Student: The target is a helix-turn-helix domain-containing protein from Sphingomonadales.

Target sequence: MAQTATNQGLKEMQRKTLKVKEVAQALGISRTTIYKLISQGELQRIKLGASTLIAAESVDALLQRHAV

Starting nanobody sequence: QVQLVESGGGPVEAGGSLRLSCAASGRTSSIGIMAWFRQAPGKEREFLSVLVLQLGRASIADSVKGRFTMSRDPAKITVYLQMNGLKPEDTAVYYCAAFASLSDLARAASEEDADWGQGTQVTVSS

Predicted starting complex, target first:
């Protein structure tokens, strides 16, 4: 396995962006709720052409806020 | 329908380390989120960490960030809490919980009477 490009092999690196569908499915919420959370500033959108992606760090922050 | 078994607690000296495990069994297909909480005597339950299984991402409470790490077994529904640099104030019963959704997590965190398991005791001596 390439770790840090040399000898860790093909270990999956942590993704910085996630698809809306992935986040909705993983959190058990609707896509509509995802877009509402974006409009409220609770999730950070990253637009890539026609695609909307979610900043993975904003998901981490969302989880922490809802667990306390 | 889901059984959670926490393990790995025990006595430990200050500065020491422990790794807690939580194994889920039964009808686990609906589990999307797993979390660790703790409760010391006379205190309210405290959120420690949460992991989203499908994303493989964990979030750690600020109070233990840098000392505690949450992870999962890639092959089964088991999560871990690695605890380093333990302090006497970390003495508590540690609970694992599993949820289908963000909404379920939020509700459980706010309810005093939620159905919690037996947990695993961590006792940190000076």
């Amino acid at each position: 396995m390439a770790q840090t490009a040399t000898n860790q092999g093909l270990k999956e690196m942590q993704r910085k962006t996630l698809k809306v569908k992935e986040v909705a499915q993983a959190l058990g919420i609707s896509r509509t709720t995802i877009y509402k959370l974006i409009s409220q500033g609770e999730l950070q959108r990253i637009k890539l052409g026609a695609s909307t992606l979610i900043a993975a760090e904003s998901v981490d922050a969302l989880l922490q806020r809802h667990a306390v | 329908q889901v059984q959670l078994v926490e393990s790995g607690g025990g006595p430990v000296e200050a500065g020491g380390s422990l790794r807690l495990s939580c194994a889920a069994s039964g009808r686990t297909s609906s589990i999307g989120i797993m979390a660790w909480f703790r409760q010391a005597p006379g205190k309210e339950r405290e959120f420690l960490s949460v992991l989203v299984l499908q994303l493989g991402r964990a979030s750690i409470a600020d109070s233990v960030k840098g000392r505690f790490t949450m992870s999962r077994d890639p092959a089964k529904i088991t999560v871990y809490l690695q605890m380093n640099g333990l302090k006497p104030e970390d003495t508590a019963v540690y609970y694992c919980a599993a949820f289908a959704s963000l909404s379920d997590l939020a509700r459980a965190a706010s309810e005093e009477d939620a159905d919690w398991g037996q947990g695993t005791q961590v006792t940190v001596s000076s």

Tutor: Every structure and outcome here is a computational prediction, not a measurement.

Student: What does S101N do to the nanobody?

Tutor: Predicted binding is sharply reduced. Ser101, in the binder's CDR3, rests against target Gly28, and with asparagine there the complex cannot be modelled reliably. A glycine lets a partner come very close to the backbone, so this spot may be sensitive to side-chain geometry, but the contact alone does not establish a cause.

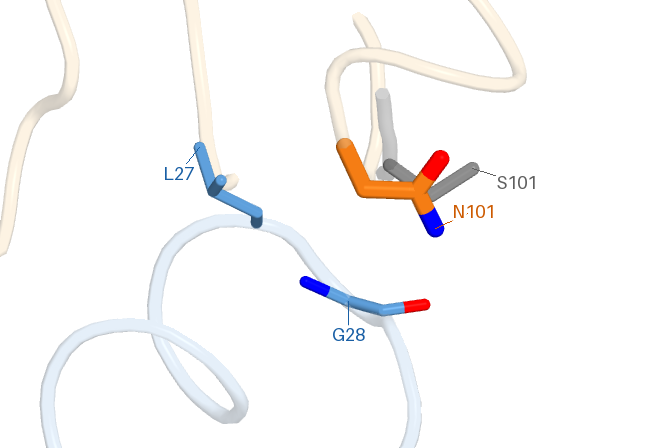
S101N overlaid on the earlier pose near target Leu27 and Gly28, with the old side chain gray, the new one orange and target residues blue. Here and below, any dashes link polar atoms that lie close in one sampled model; the description keeps to bonds found in a majority of the models.

Student: And I33L, in CDR1?

Tutor: It ranks worse than the start, which remains the running best. Ile33 grazes target Ala26 and Leu27, whereas leucine makes no lasting contact. Binder Val52 also loses target Leu27 and Leu63, and binder Leu102 loses target His66. Moving the side chain's branch point seems to loosen the surrounding hydrophobic packing.

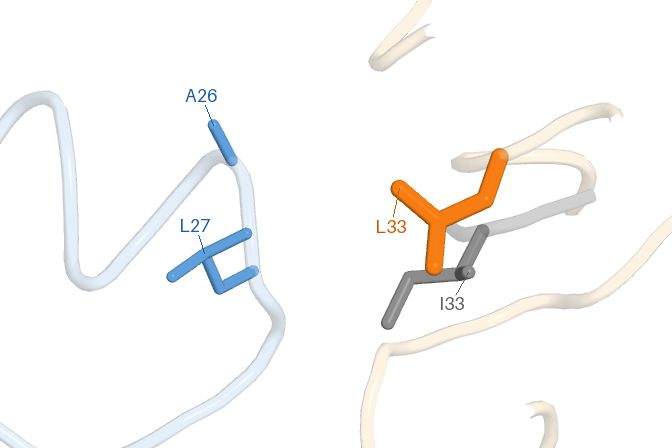
I33L beside target Ala26 and Leu27.

Student: What about G32N/I33L?

Tutor: Predicted binding is essentially unchanged, so neither mutation is kept. Asn32 settles against target Ala26, which glycine only skimmed. Leu33 brushes target Ala26 and Leu27, as isoleucine did, and also Leu63, which binder Ser59 now contacts too. Since I33L alone ranks lower, the asparagine's extra packing may offset its cost.

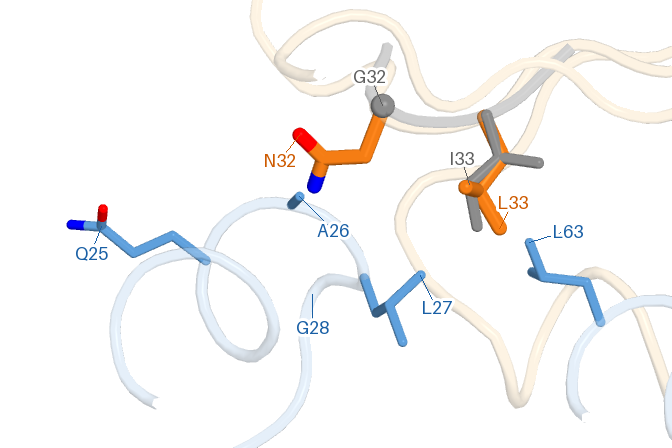
G32N/I33L with target Gln25 through Gly28 and Leu63.

Student: How does G32L/L55I fare?

Tutor: Computed binding goes down steeply. Originally Gly32 skims target Ala26, while Leu55, in CDR2, lies against target Leu18 and Ala26. The variant has no dependable placement, and this step cannot separate the added bulk at 32 from the altered branching at 55.

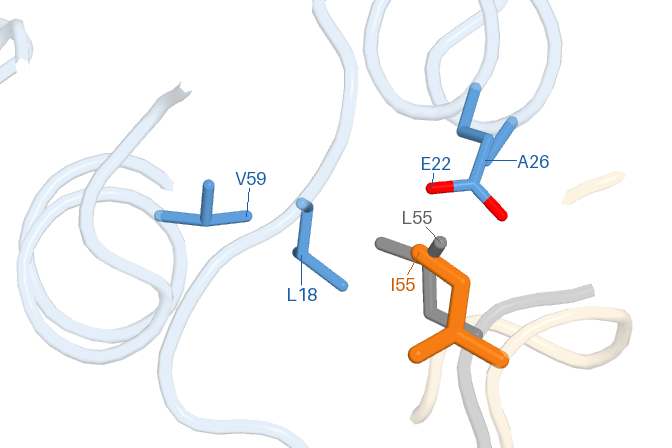
L55I laid onto the earlier pose, with target Leu18, Glu22, Ala26 and Val59.

Student: And G32L alone?

Tutor: That ranks far lower too. The light touch on target Ala26 gives way to an uncertain complex, so G32L is enough to do the damage, and L55I remains unjudged. Asparagine is tolerated here alongside I33L, so the trouble may be leucine's bulky, nonpolar side chain more than the loss of glycine.

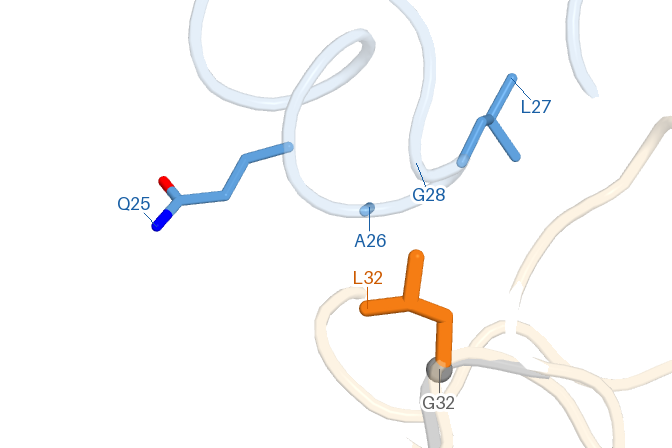
G32L superimposed on the earlier pose near target Gln25 through Gly28.

Student: What happens with I33L/L105Y?

Tutor: Predicted binding is greatly reduced. In the running best, Ile33 grazes target Ala26 and Leu27, and Leu105 in CDR3 sits on Ala67 in a target helix. The variant finds no convincing arrangement. The drop exceeds that of I33L alone, which implicates tyrosine, at least in this pairing. Perhaps its hydroxyl is costly to bury against a largely nonpolar surface.

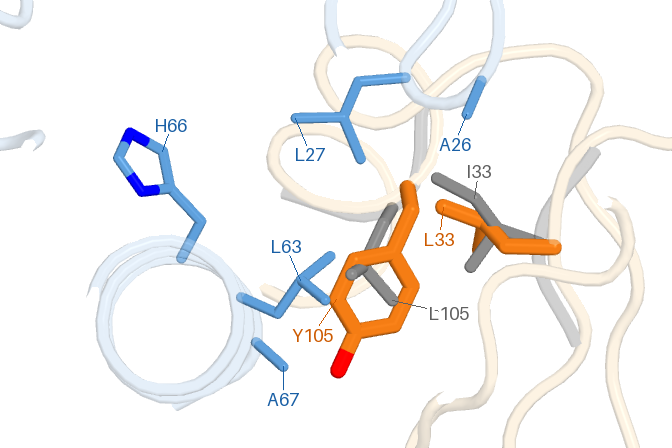
I33L/L105Y on the earlier pose, with target Ala26, Leu27, Leu63, His66 and Ala67.

Student: What does V52K/R57W do in CDR2?

Tutor: It ranks much worse, and its docking is unresolved. Val52 normally fits against target Ala26, Leu27 and Leu63, a hydrophobic patch unlikely to welcome lysine's charge. Arg57 forms a salt bridge with target Asp60, hydrogen-bonds to the backbone of target Arg15 and leans on target Ala56. Tryptophan cannot supply that charge pair. Either mutation could be responsible.

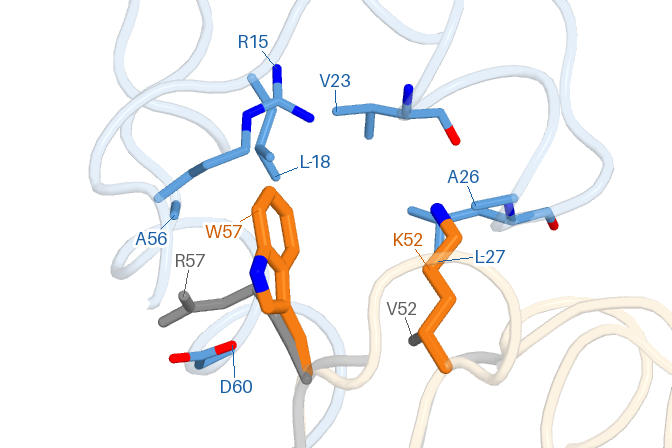
V52K/R57W overlaid on the earlier pose, with target residues including Arg15, Ala26, Leu27 and Asp60.

Student: And R57K?

Tutor: Computed binding goes down a long way, leaving no trustworthy structure. Lysine keeps the positive charge but lacks arginine's flat guanidinium group, which donates hydrogen bonds in several directions. Reaching both target Asp60 and the Arg15 backbone probably takes that shape and length as well as the charge.

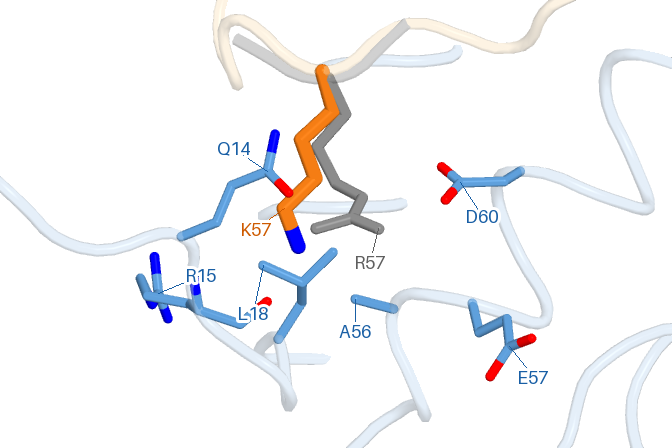
R57K laid onto the earlier pose near target Arg15, Ala56, Glu57 and Asp60.

Student: What comes of I33L/A108S?

Tutor: Predicted binding is improved, and this becomes the running best. Leu33 now packs against target Leu63, where isoleucine only grazed Ala26 and Leu27. Binder Leu102 gains target Ile29, although binder Val52 gives up target Leu63 and binder Leu55 gives up target Leu18. Position 108, in CDR3, has no stable contact as alanine or serine. Given that I33L alone ranks worse, Ser108 appears to help indirectly, perhaps through loop shape, but the contacts do not show how.

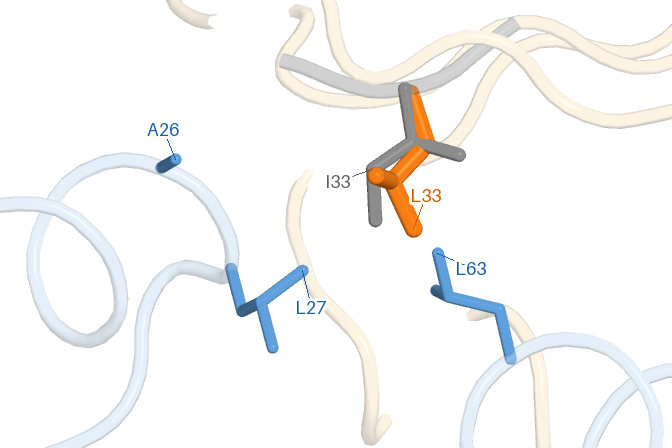
I33L with target Ala26, Leu27 and Leu63.

Student: On that background, what does G32Y/R57V do?

Tutor: The pair ranks far lower, with no reliable binding mode. Valine is short and uncharged, so it cannot replace Arg57's salt bridge to target Asp60, and tyrosine puts a large ring where Gly32 just meets target Ala26. Both echo earlier losses, though neither is isolated here.

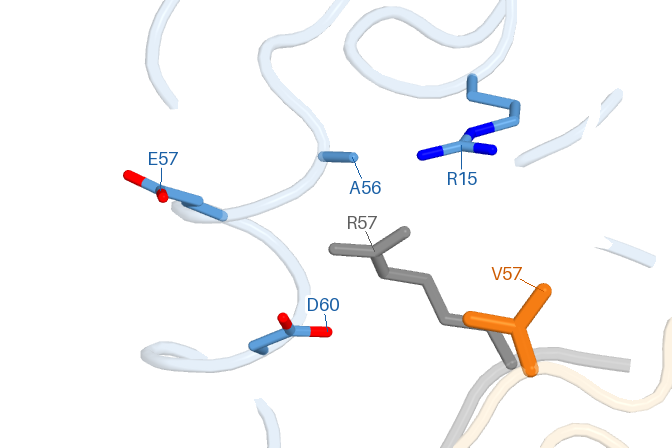
R57V on the earlier pose beside target Arg15, Ala56, Glu57 and Asp60.

Student: How about G32W/S101M?

Tutor: Predicted binding is severely reduced. Gly32 and Ser101 lie by target Ala26 and Gly28 respectively, where a helix runs into a loop. With both enlarged, the nanobody cannot be placed with any certainty. Crowding of that turn is plausible, but each mutation's share is unknown.

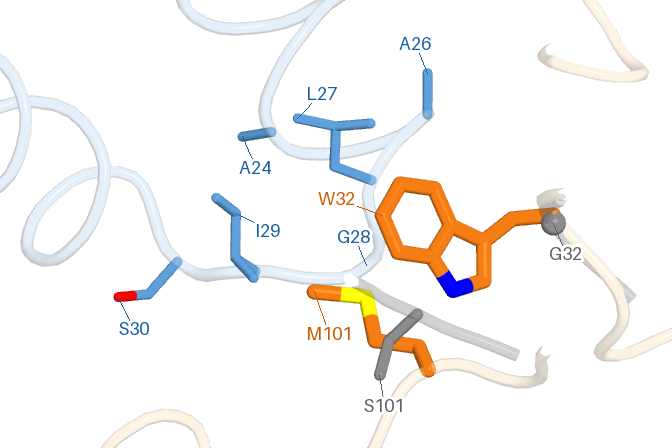
G32W/S101M superimposed on the earlier pose, with target Ala24 and Ala26 through Ser30.

Student: What is the effect of L102M?

Tutor: Computed binding goes down. Like leucine, Met102 makes a backbone-to-backbone hydrogen bond with target Leu27 and packs among target Leu27, Ile29 and Leu62. However, it trades target His66 for Leu63, while binder Leu33 loses its hold on that same Leu63. The longer, more flexible methionine may fit the pocket at a neighbour's expense. Leucine stays.

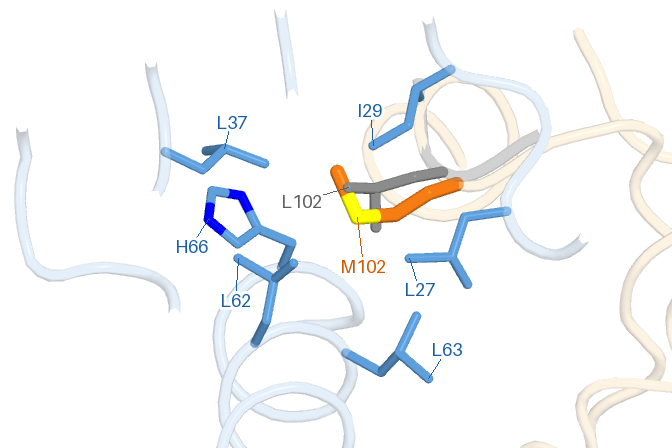
L102M among target Leu27, Ile29, Leu37, Leu62, Leu63 and His66.

Student: And S103E, next door?

Tutor: It ranks better and is carried forward. Neither serine nor glutamate at 103 contacts the target consistently. The visible change is in CDR2, where binder Ser59 now hydrogen-bonds to the side chain of target Asp60, in place of its bonds to that residue's backbone and to target Gln64. The contacts leave the glutamate's contribution unexplained.

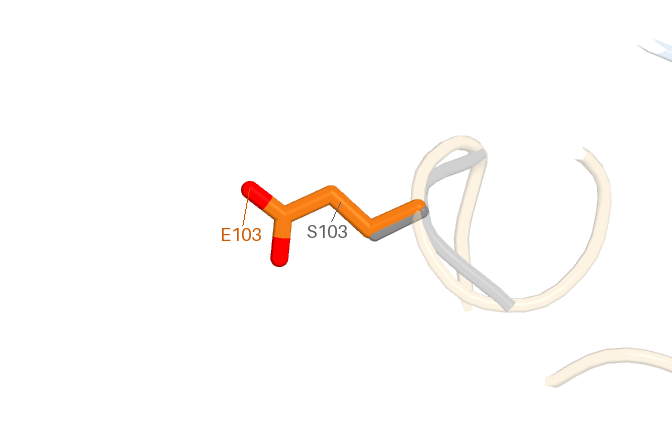
S103E with the old binder laid onto the new pose and no target residue near enough to draw.

Student: What does G56I/R57Y give?

Tutor: It ranks far worse than the running best. Tyr57 rests on target Asp60, but arginine's salt bridge is gone, along with its contacts to target Arg15 and Ala56. Ile56 only flicks past target Gly9 and Glu12, where glycine had no regular partner. Binder Val52 and Ser59 pick up target Leu63, and Ser59 regains its bond to target Gln64 while losing its packing on Asp60. Those gains apparently cannot replace arginine's polar network, though Ile56 may also cost something.

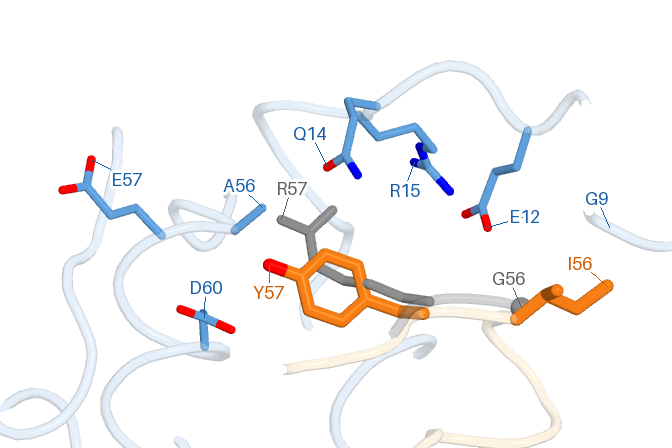
G56I/R57Y with target residues including Gly9, Glu12, Arg15, Ala56 and Asp60.

Student: And L33Q?

Tutor: Predicted binding is strongly reduced. Gln33 makes a hydrogen bond to the backbone of target Ala26 but abandons leucine's packing against target Leu63. A polar group must shed water to form such a bond, so the exchange probably returns less than the hydrophobic contact did.

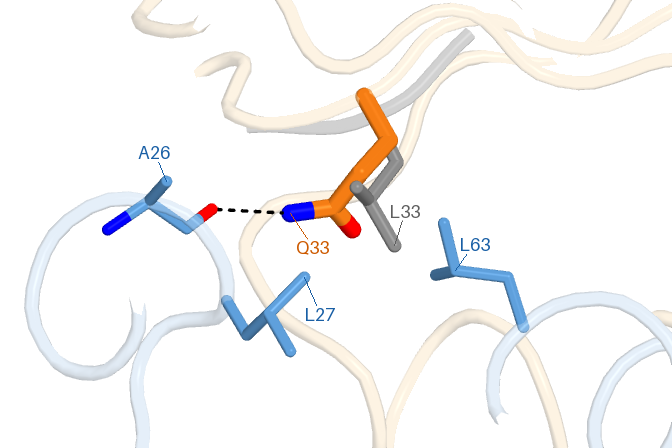
L33Q near target Ala26, Leu27 and Leu63.

Student: How does S101D/L105F turn out?

Tutor: Computed binding goes up, and both mutations join the running best. Leu105 reached only target Ala67, whereas Phe105 spreads across Leu63, His66 and Ala67 on one face of the helix. Asp101 lightly touches target Leu27 and Gly28, in place of serine's firmer contact with Gly28. Binder Leu102 gains packing on target Leu27 and releases His66. The ring's broader coverage is an appealing explanation, but no step isolates it. Aspartate is about as large as asparagine, and phenylalanine nearly as large as tyrosine, so size alone is unlikely to explain the earlier losses at these positions, though the backgrounds differ.

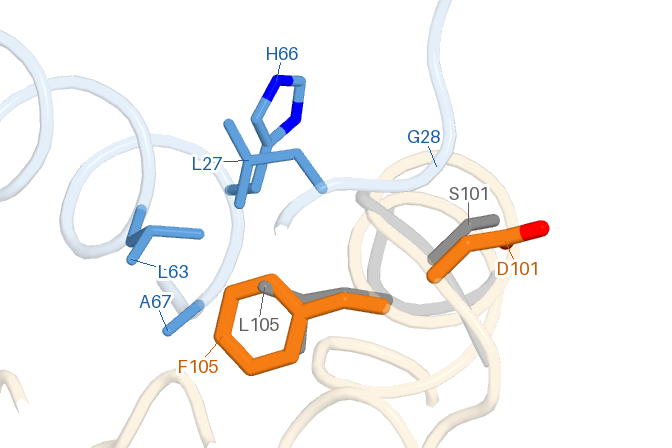
S101D/L105F with target Leu27, Gly28, Leu63, His66 and Ala67.

Student: What about L55R?

Tutor: That ranks much lower and is dropped. Leu55 lies against target Glu22 and Ala26, and arginine yields no credible complex. A nearby glutamate does not guarantee a salt bridge, and this spot may depend on leucine's shape and nonpolar surface.

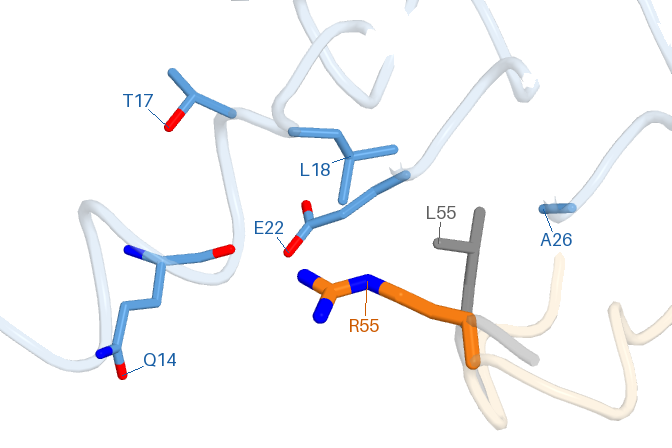
L55R overlaid on the earlier pose near target Leu18, Glu22 and Ala26.

Student: Which design is best overall?

Tutor: The one carrying I33L/S101D/S103E/L105F/A108S. It ranks far better than the start, and its interface is predicted with confidence.

Its sequence: QVQLVESGGGPVEAGGSLRLSCAASGRTSSIGLMAWFRQAPGKEREFLSVLVLQLGRASIADSVKGRFTMSRDPAKITVYLQMNGLKPEDTAVYYCAAFADLEDFARSASEEDADWGQGTQVTVSS

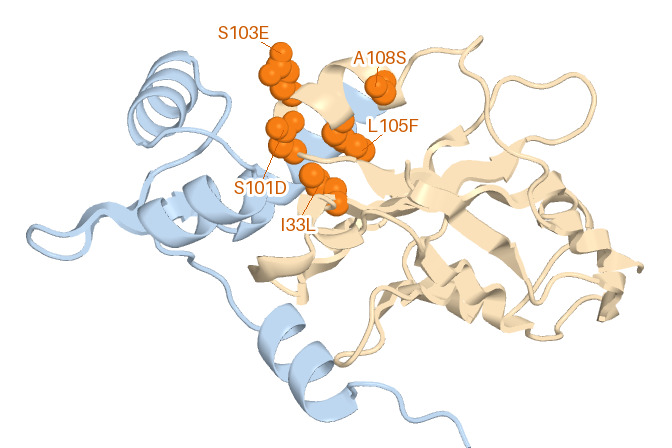
The whole final complex, with the target pale blue, the binder pale orange and side chains that differ from the start as orange spheres.

Student: So what does this target want from a binder?

Tutor: The predictions favor hydrophobic coverage of two neighbouring target surfaces, the turn from Ala26 to Ile29 and the helix face from Leu63 to Ala67. Binder Val52, Gln54 and Leu55 gather around target Ala26, while binder Leu102 packs into the turn and pairs with its backbone. On the helix, binder Leu33 and Val50 cover Leu63, and binder Phe47, Phe105 and Ala106 extend the contact. Beside this lies a polar anchor, with binder Arg57 and Ser59 holding target Asp60.

They favor keeping arginine at 57, where even lysine falls short, and leucine at 55 and 102. Leucine at 33 is favored together with Ser108, and phenylalanine at 105 together with Asp101, while Glu103 helps without a direct contact. They disfavor bulky hydrophobic residues at 32, glutamine at 33, arginine at 55 and asparagine at 101. Lysine at 52 and tyrosine at 105 are also suspect, though each appears only in a pair.